Recognition of a MarR-family regulator by a nanobody

A tyrosine in a loop, offering both an aromatic face and hydrogen-bonding groups, was the most distinctive residue of a largely helical site on the target, a bacterial DNA-binding transcriptional regulator of the MarR family. The binder was a nanobody of 116 residues. All structures and effects on binding were computed, and none was tested by experiment.

Target sequence: MNSRKFFYDFGKALYHVDSFYDEFAKQSNVSSSLLWVLYALNDGNSHTQIEISNDWELPKTTVNTVIKDIQKEGYVELVPIKGKRREMSIVLTESGKAFADNVLSDLYRKEEEVFKLLSPKEQEIVMVLEKLARKLKEED

Starting nanobody: QLQLVESGGGLVQAGGSLRLSCTASGSTYAMGWFRQGPGKEREFVAVIFLKNGKTYYVDSVKGRFTISRDNAKNTLYLQMNSLKSEDTAVYYCAANSASDPIRLYWGKGTRVTVSS

Predicted complex (target, then binder):
Amino acid sequence: MNSRKFFYDFGKALYHVDSFYDEFAKQSNVSSSLLWVLYALNDGNSHTQIEISNDWELPKTTVNTVIKDIQKEGYVELVPIKGKRREMSIVLTESGKAFADNVLSDLYRKEEEVFKLLSPKEQEIVMVLEKLARKLKEED
Amino acid sequence: QLQLVESGGGLVQAGGSLRLSCTASGSTYAMGWFRQGPGKEREFVAVIFLKNGKTYYVDSVKGRFTISRDNAKNTLYLQMNSLKSEDTAVYYCAANSASDPIRLYWGKGTRVTVSS
Repeated sequence: MNSRKFFYDFGKALYHVDSFYDEFAKQSNVSSSLLWVLYALNDGNSHTQIEISNDWELPKTTVNTVIKDIQKEGYVELVPIKGKRREMSIVLTESGKAFADNVLSDLYRKEEEVFKLLSPKEQEIVMVLEKLARKLKEED
Repeated sequence: QLQLVESGGGLVQAGGSLRLSCTASGSTYAMGWFRQGPGKEREFVAVIFLKNGKTYYVDSVKGRFTISRDNAKNTLYLQMNSLKSEDTAVYYCAANSASDPIRLYWGKGTRVTVSS
């Protein structure tokens, strides 16, 4: 196997995985951006808009728009961060947690089913993907 | 536009029970209850999702309130038992339409007063 064939096949595999999530968002009547913001927020922790943008590769303006929309419906609150004047933490409200859980529940179930099919060795692919992403982004 | 009509509010003594109803004009993704007490912001009470029947409650009402739905009548219920003076509020039915699950539609509310 050479690098050209490897990265060609790798790219196709990534798009196949990504297309599942895009189709899930479409069938759920939510935008892909909203899906990923909910996914990011529904881990039991607080996050900033910058963290969500960086962790999920979403444009900062897109994250800001989604947060404003869900704040308007009462799904999130912005909470001051101790020692920071301009940074706000984003947390799901009780209704926001219910909404996020319901949007994501079938996705979590499907992910759990697929995860059970992976061997412990295959589950290590996450570390390989993180290494590839880091190395591809490094300046020469 | 989804329309929601609540009923069943009234005056009840502390420790008593009351059942609220809400009828929806169309298909819903989720239906729930919010309430607004005197001088307070509107707060989440409970929700039920049509797809899987899953329910969520605010902690202050767990074990006392039960949310349910009659699919044939397209009607949401909130059974409120062991009522406390703190439960005094206007109760609003809320729902998402099946076509736009993020957006909430609201009823006009039904008043519940719990007396000592």

Numbering runs sequentially along each chain and follows no antibody scheme. At the start, binder I102, in the third binding loop, lay against that tyrosine, target Y75, and against target L34 and I70. Binder F34, F44, F49, Y56 and V58 covered a target helix from E94 to N102. All substitutions were made in the binder.

Round 1. N96F/I102F/L104I was predicted to bind more weakly than the starting design. Originally, N96 had brushed target Y75, L104 had brushed target E73 and Y75, and I102 had supplied much of the third loop's packing. The variant could not be placed reliably on the target, and no single substitution could be blamed.

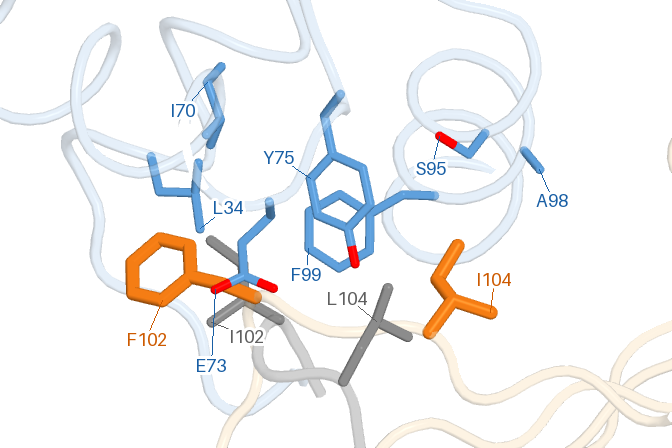
I102F and L104I near target L34, I70, E73 and Y75, with old side chains gray, new ones orange and target residues blue. Here and below, any dashes link polar atoms that lie close in one sampled model; some don't hold up in repeat predictions, and the text doesn't count them.

Round 2. For Y29D/N96Q/I102L, the model expected binding to fall. The changes removed a first-loop tyrosine that had hydrogen-bonded to target N102, lengthened the amide beside target Y75 and altered the branching at binder position 102. No dependable complex emerged to show which mattered.

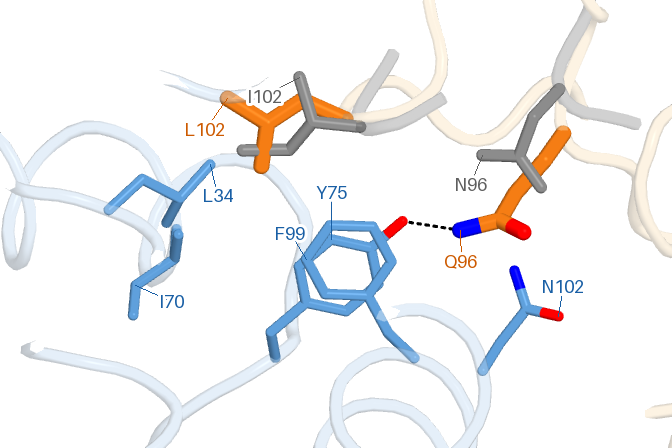
I102L and N96Q with target L34, I70, Y75 and F99.

Round 3. N52Q left the nanobody an about equally good binder by prediction, and was not kept. In the second loop, N52 had only grazed target N102 and S105, whereas the longer glutamine hydrogen-bonded to target D106. That bond may have done little more than replace bonds to water.

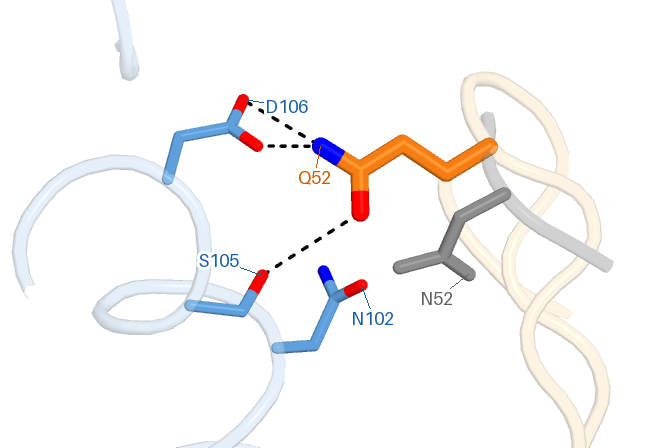
N52Q with target N102, S105 and D106.

Round 4. After N52L, the computed affinity for the target was lower, and the binding geometry was uncertain. Since both amides had been tolerated, leucine may have been a poor match for the polar surface around target N102, S105 and D106.

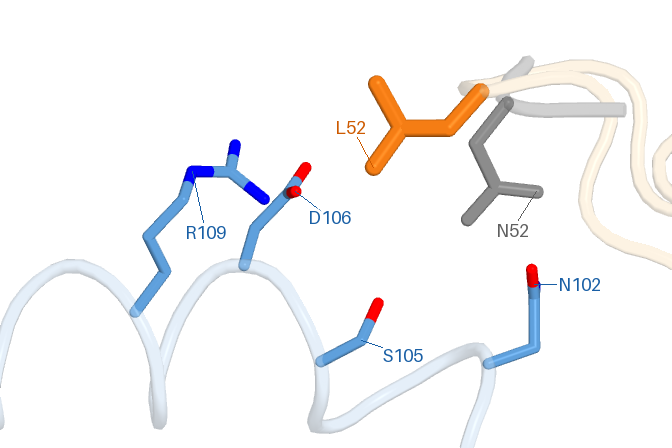
N52L with target N102, S105, D106 and R109.

Round 5. Predicted affinity following F49M/N96T/I102E turned out lower. F49 had rested on target A98 and N102, and I102 among nonpolar side chains, but the variant found no convincing position. Burying a glutamate beside target L34 and I70 would probably be costly, although that substitution was not tested alone.

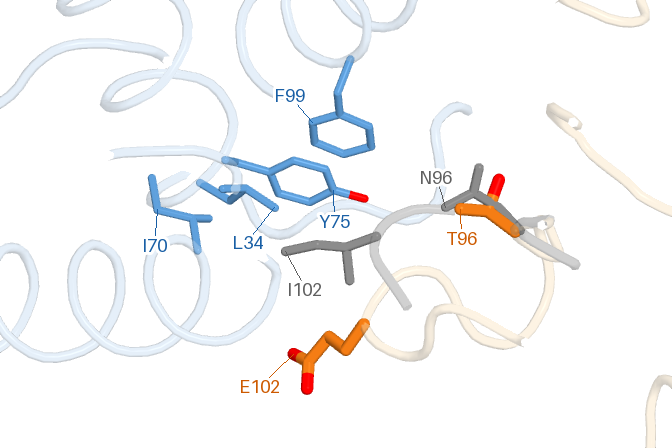
I102E and N96T laid onto the earlier design's pose, with target L34, I70, Y75 and F99.

Round 6. The Y56P variant's modelled grip was looser than before. Y56, just past the second loop, had lain against target A98 and D101. Proline removed the ring and may have distorted the backbone, though its own contacts could not be established.

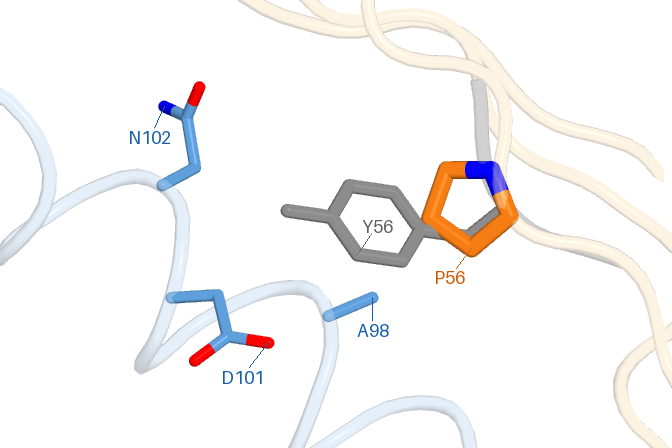
Y56P laid onto the earlier design's pose, with target A98, D101 and N102.

Round 7. N96I gave stronger predicted binding than the starting design, and became the best design so far. Where asparagine had scarcely reached target Y75, isoleucine settled against target F99. Covering part of that nonpolar ring plausibly supplied the gain.

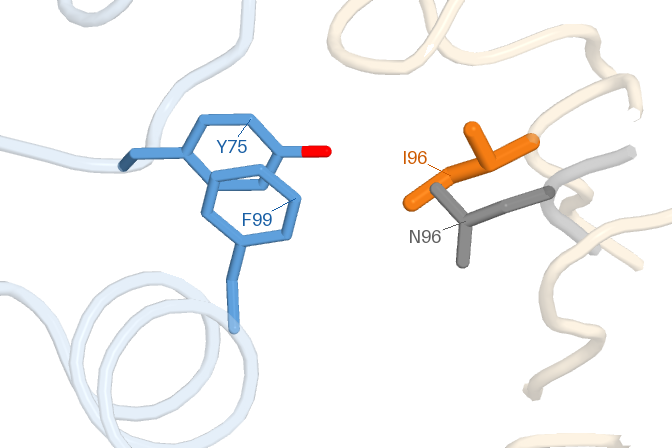
N96I with target Y75 and F99.

Round 8. For F49Y, added to the design carrying I96, binding was expected to fall. Phenylalanine had sat against target A98 and N102, and with one added hydroxyl the binder could no longer be positioned with confidence. The contacts offered no explanation.

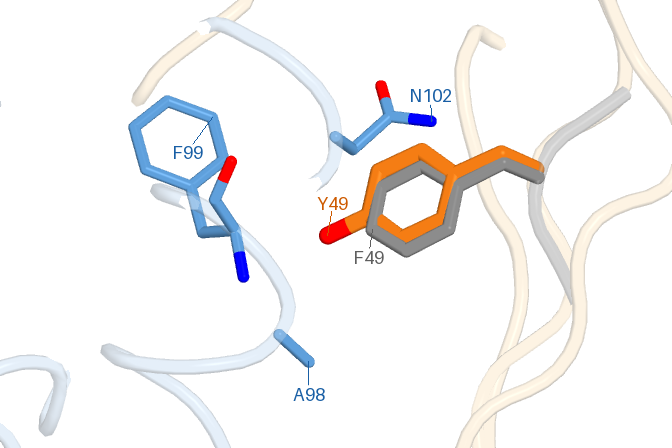
F49Y with target A98, F99 and N102.

Round 9. F49Y/I96Q/A98V made the nanobody a stronger predicted binder, and all three substitutions were carried forward. Y49 retained the packing against target A98 and N102 and hydrogen-bonded to the backbone of target F99. Q96 exchanged isoleucine's contact with F99 for a hydrogen bond to target Y75, while binder P101 came to rest on F99. V98, like the alanine it replaced, only skimmed target N29. Since F49Y alone had been unfavorable, its value apparently depended on one or both accompanying changes.

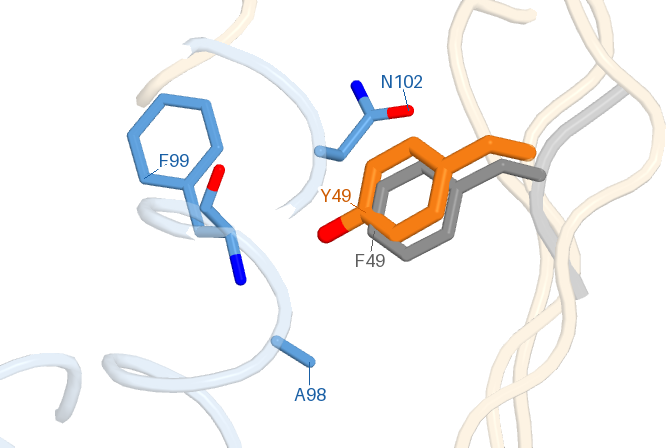
F49Y with target A98, F99 and N102.

Round 10. After Y49F, the computed affinity was far lower than that of the best design so far. The reversal removed the hydroxyl that could bond to the backbone of target F99, and left no trustworthy arrangement of the complex. It isolated the importance of tyrosine in this background, although phenylalanine had been preferred alongside binder I96 and A98.

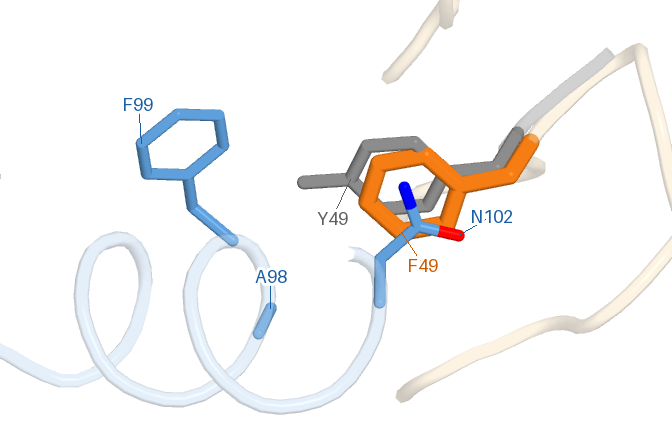
Y49F with target A98, F99 and N102.

Round 11. Modelled affinity following R103I turned out higher, and the substitution was kept. Both side chains made only glancing contact with target E73, so the local contacts did not explain the gain. Binder P101 acquired a backbone hydrogen bond to target Y75 while binder L104 lost one to E73, suggesting that the third loop had resettled.

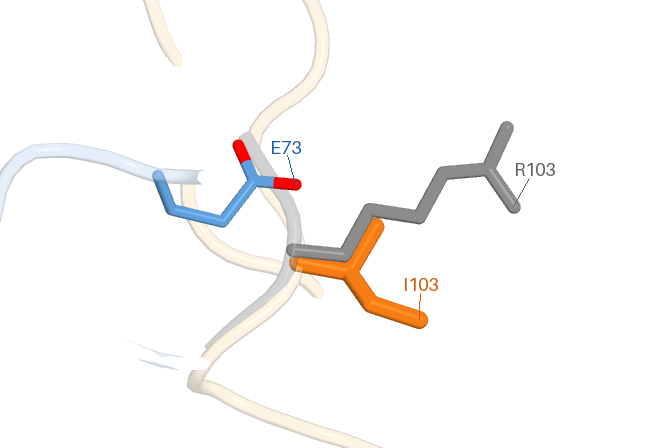
R103I with target E73.

Round 12. The L104R variant's predicted grip was tighter than before, making it the best design so far. Leucine had leaned on target E73 and Y75. Arginine stayed against Y75, restored backbone hydrogen bonding with E73 and bonded to target S95. Elsewhere, binder Y49 gained packing against target F99, and binder Q96 against Y75. Arginine probably suited this position because its long stem could cover a ring while its tip reached polar partners.

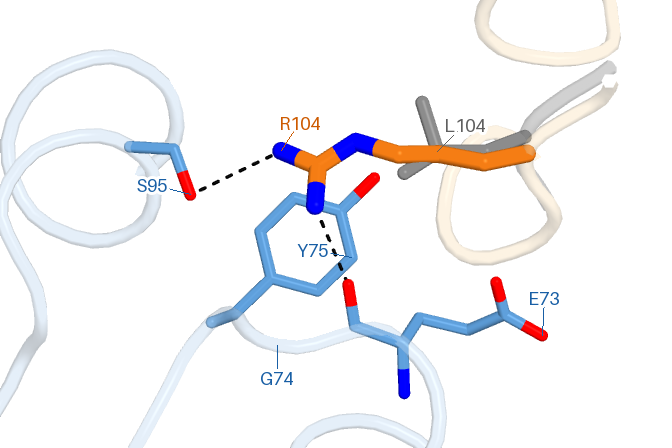
L104R with target E73, G74, Y75 and S95.

Round 13. Against the best design so far, Y49S was computed to be far weaker. Serine hydrogen-bonded to target N102 but gave up tyrosine's packing against target A98, F99 and N102 and its bond to the F99 backbone. Binder Y29 changed partners, and binder F34 and K51 lost their contacts with target S95 and Q27, respectively. A small hydroxyl-bearing side chain seemingly could not seat the binder as the ring had.

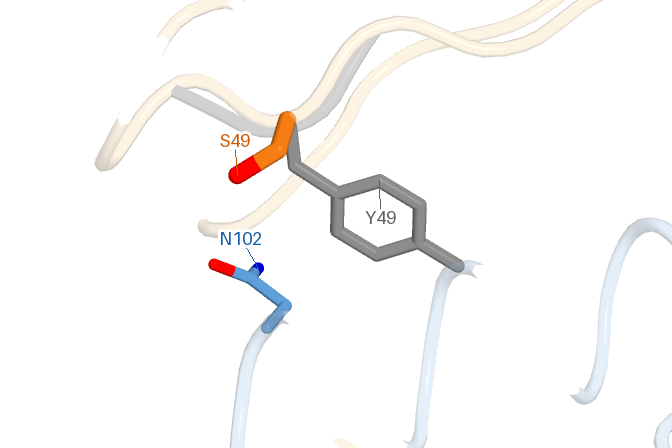
Y49S with target N102, the old binder laid onto the new pose.

Round 14. For V98N, the model expected binding roughly to hold, and valine was retained. Both residues made a backbone hydrogen bond to target N29, which may explain why the side chain mattered little.

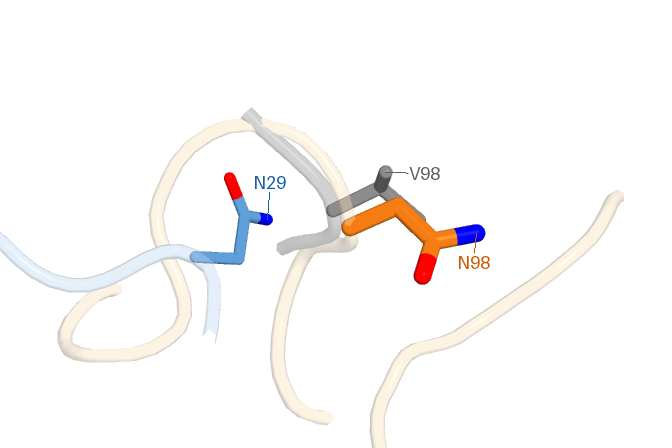
V98N with target N29.

Round 15. I102N left a far weaker binder by prediction. Isoleucine had by now nestled among target L34, D69, I70, E73 and Y75, with a backbone hydrogen bond to Y75. The asparagine variant had no well-defined placement. As the two side chains are broadly similar in size, the loss of hydrophobic character was a likely cause.

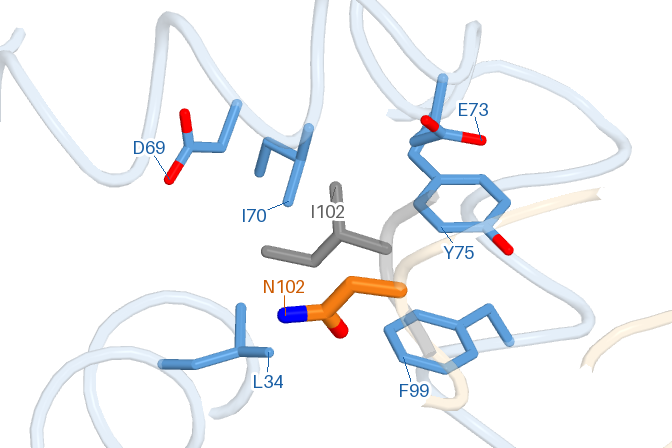
I102N with target L34, D69, I70, E73 and Y75.

Round 16. After I102H, the predicted affinity was far lower. Histidine kept the contact with target L34 and the backbone bond to target Y75, and reached target F99, but no longer fitted against target D69, I70, E73 or Y75. Binder Y49 also lost its packing on F99, and binder D59 approached the like charge of target E94. New contacts, including a salt bridge from binder K51 to target D106, evidently did not compensate for a flat, polar ring in this pocket.

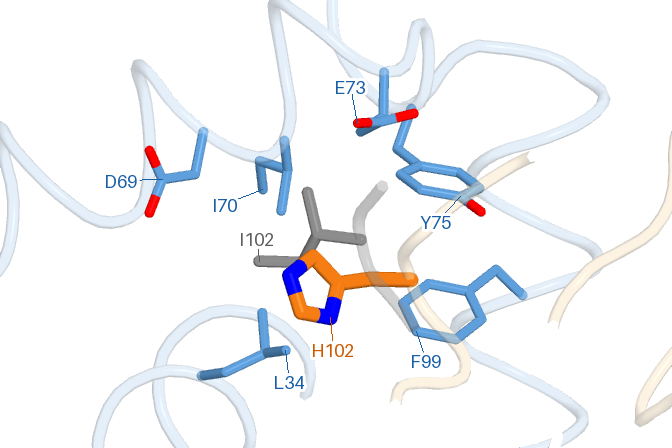
I102H with target L34, I70, Y75 and F99.

Round 17. Computed affinity following Y29N/V98E/I102L turned out far lower. Binder Y29 had bonded to the backbone of target S28 and lain on target F99, while V98 had bonded to target N29 and I102 had filled its pocket. The variant yielded no reliable structure. As in round 2, binder positions 29 and 102 changed together, so leucine's own effect remained unknown.

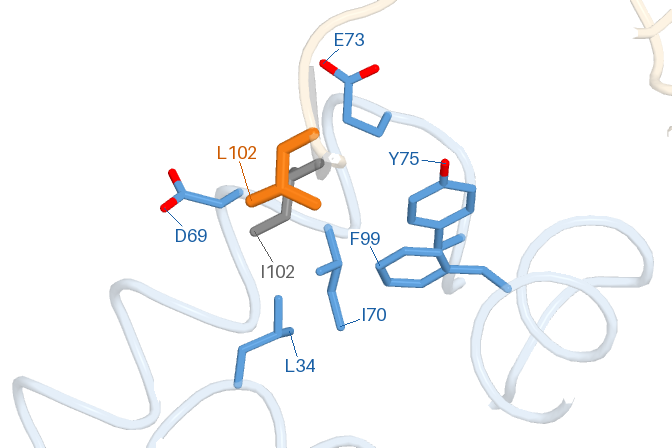
I102L with target L34, I70, Y75 and F99.

The best design overall was that of round 12, carrying F49Y/N96Q/A98V/R103I/L104R. It was predicted to bind far better than the starting nanobody, and its interface was modelled with confidence.

Final nanobody: QLQLVESGGGLVQAGGSLRLSCTASGSTYAMGWFRQGPGKEREFVAVIYLKNGKTYYVDSVKGRFTISRDNAKNTLYLQMNSLKSEDTAVYYCAAQSVSDPIIRYWGKGTRVTVSS

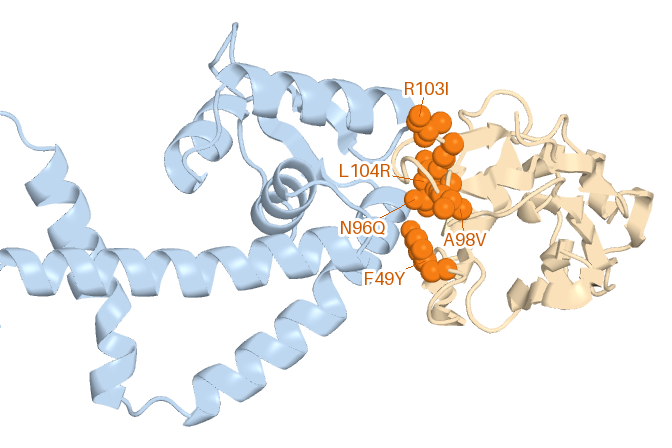
The final complex, with the target pale blue, the binder pale orange and side chains that differ from the start as orange spheres.

The predictions favored a binder that engaged both the pocket beside target Y75 and the helix around target F99. Three binder positions stood out: a branched, nonpolar isoleucine at 102 for the pocket, a tyrosine at 49 to cover the helix and bond to its backbone, and an arginine at 104 to combine packing with hydrogen bonds. Y49 was favored only in the company of binder Q96, which bonded to target Y75, and a change from alanine at binder position 98, where valine and asparagine served about equally. Isoleucine was preferred to arginine at binder position 103, and binder Y29, F34, F44 and Y56 supplied further aromatic contacts. The predictions argued against polar replacements at binder position 102, serine at 49 or a return to phenylalanine in the final background, leucine at 52 and proline at 56.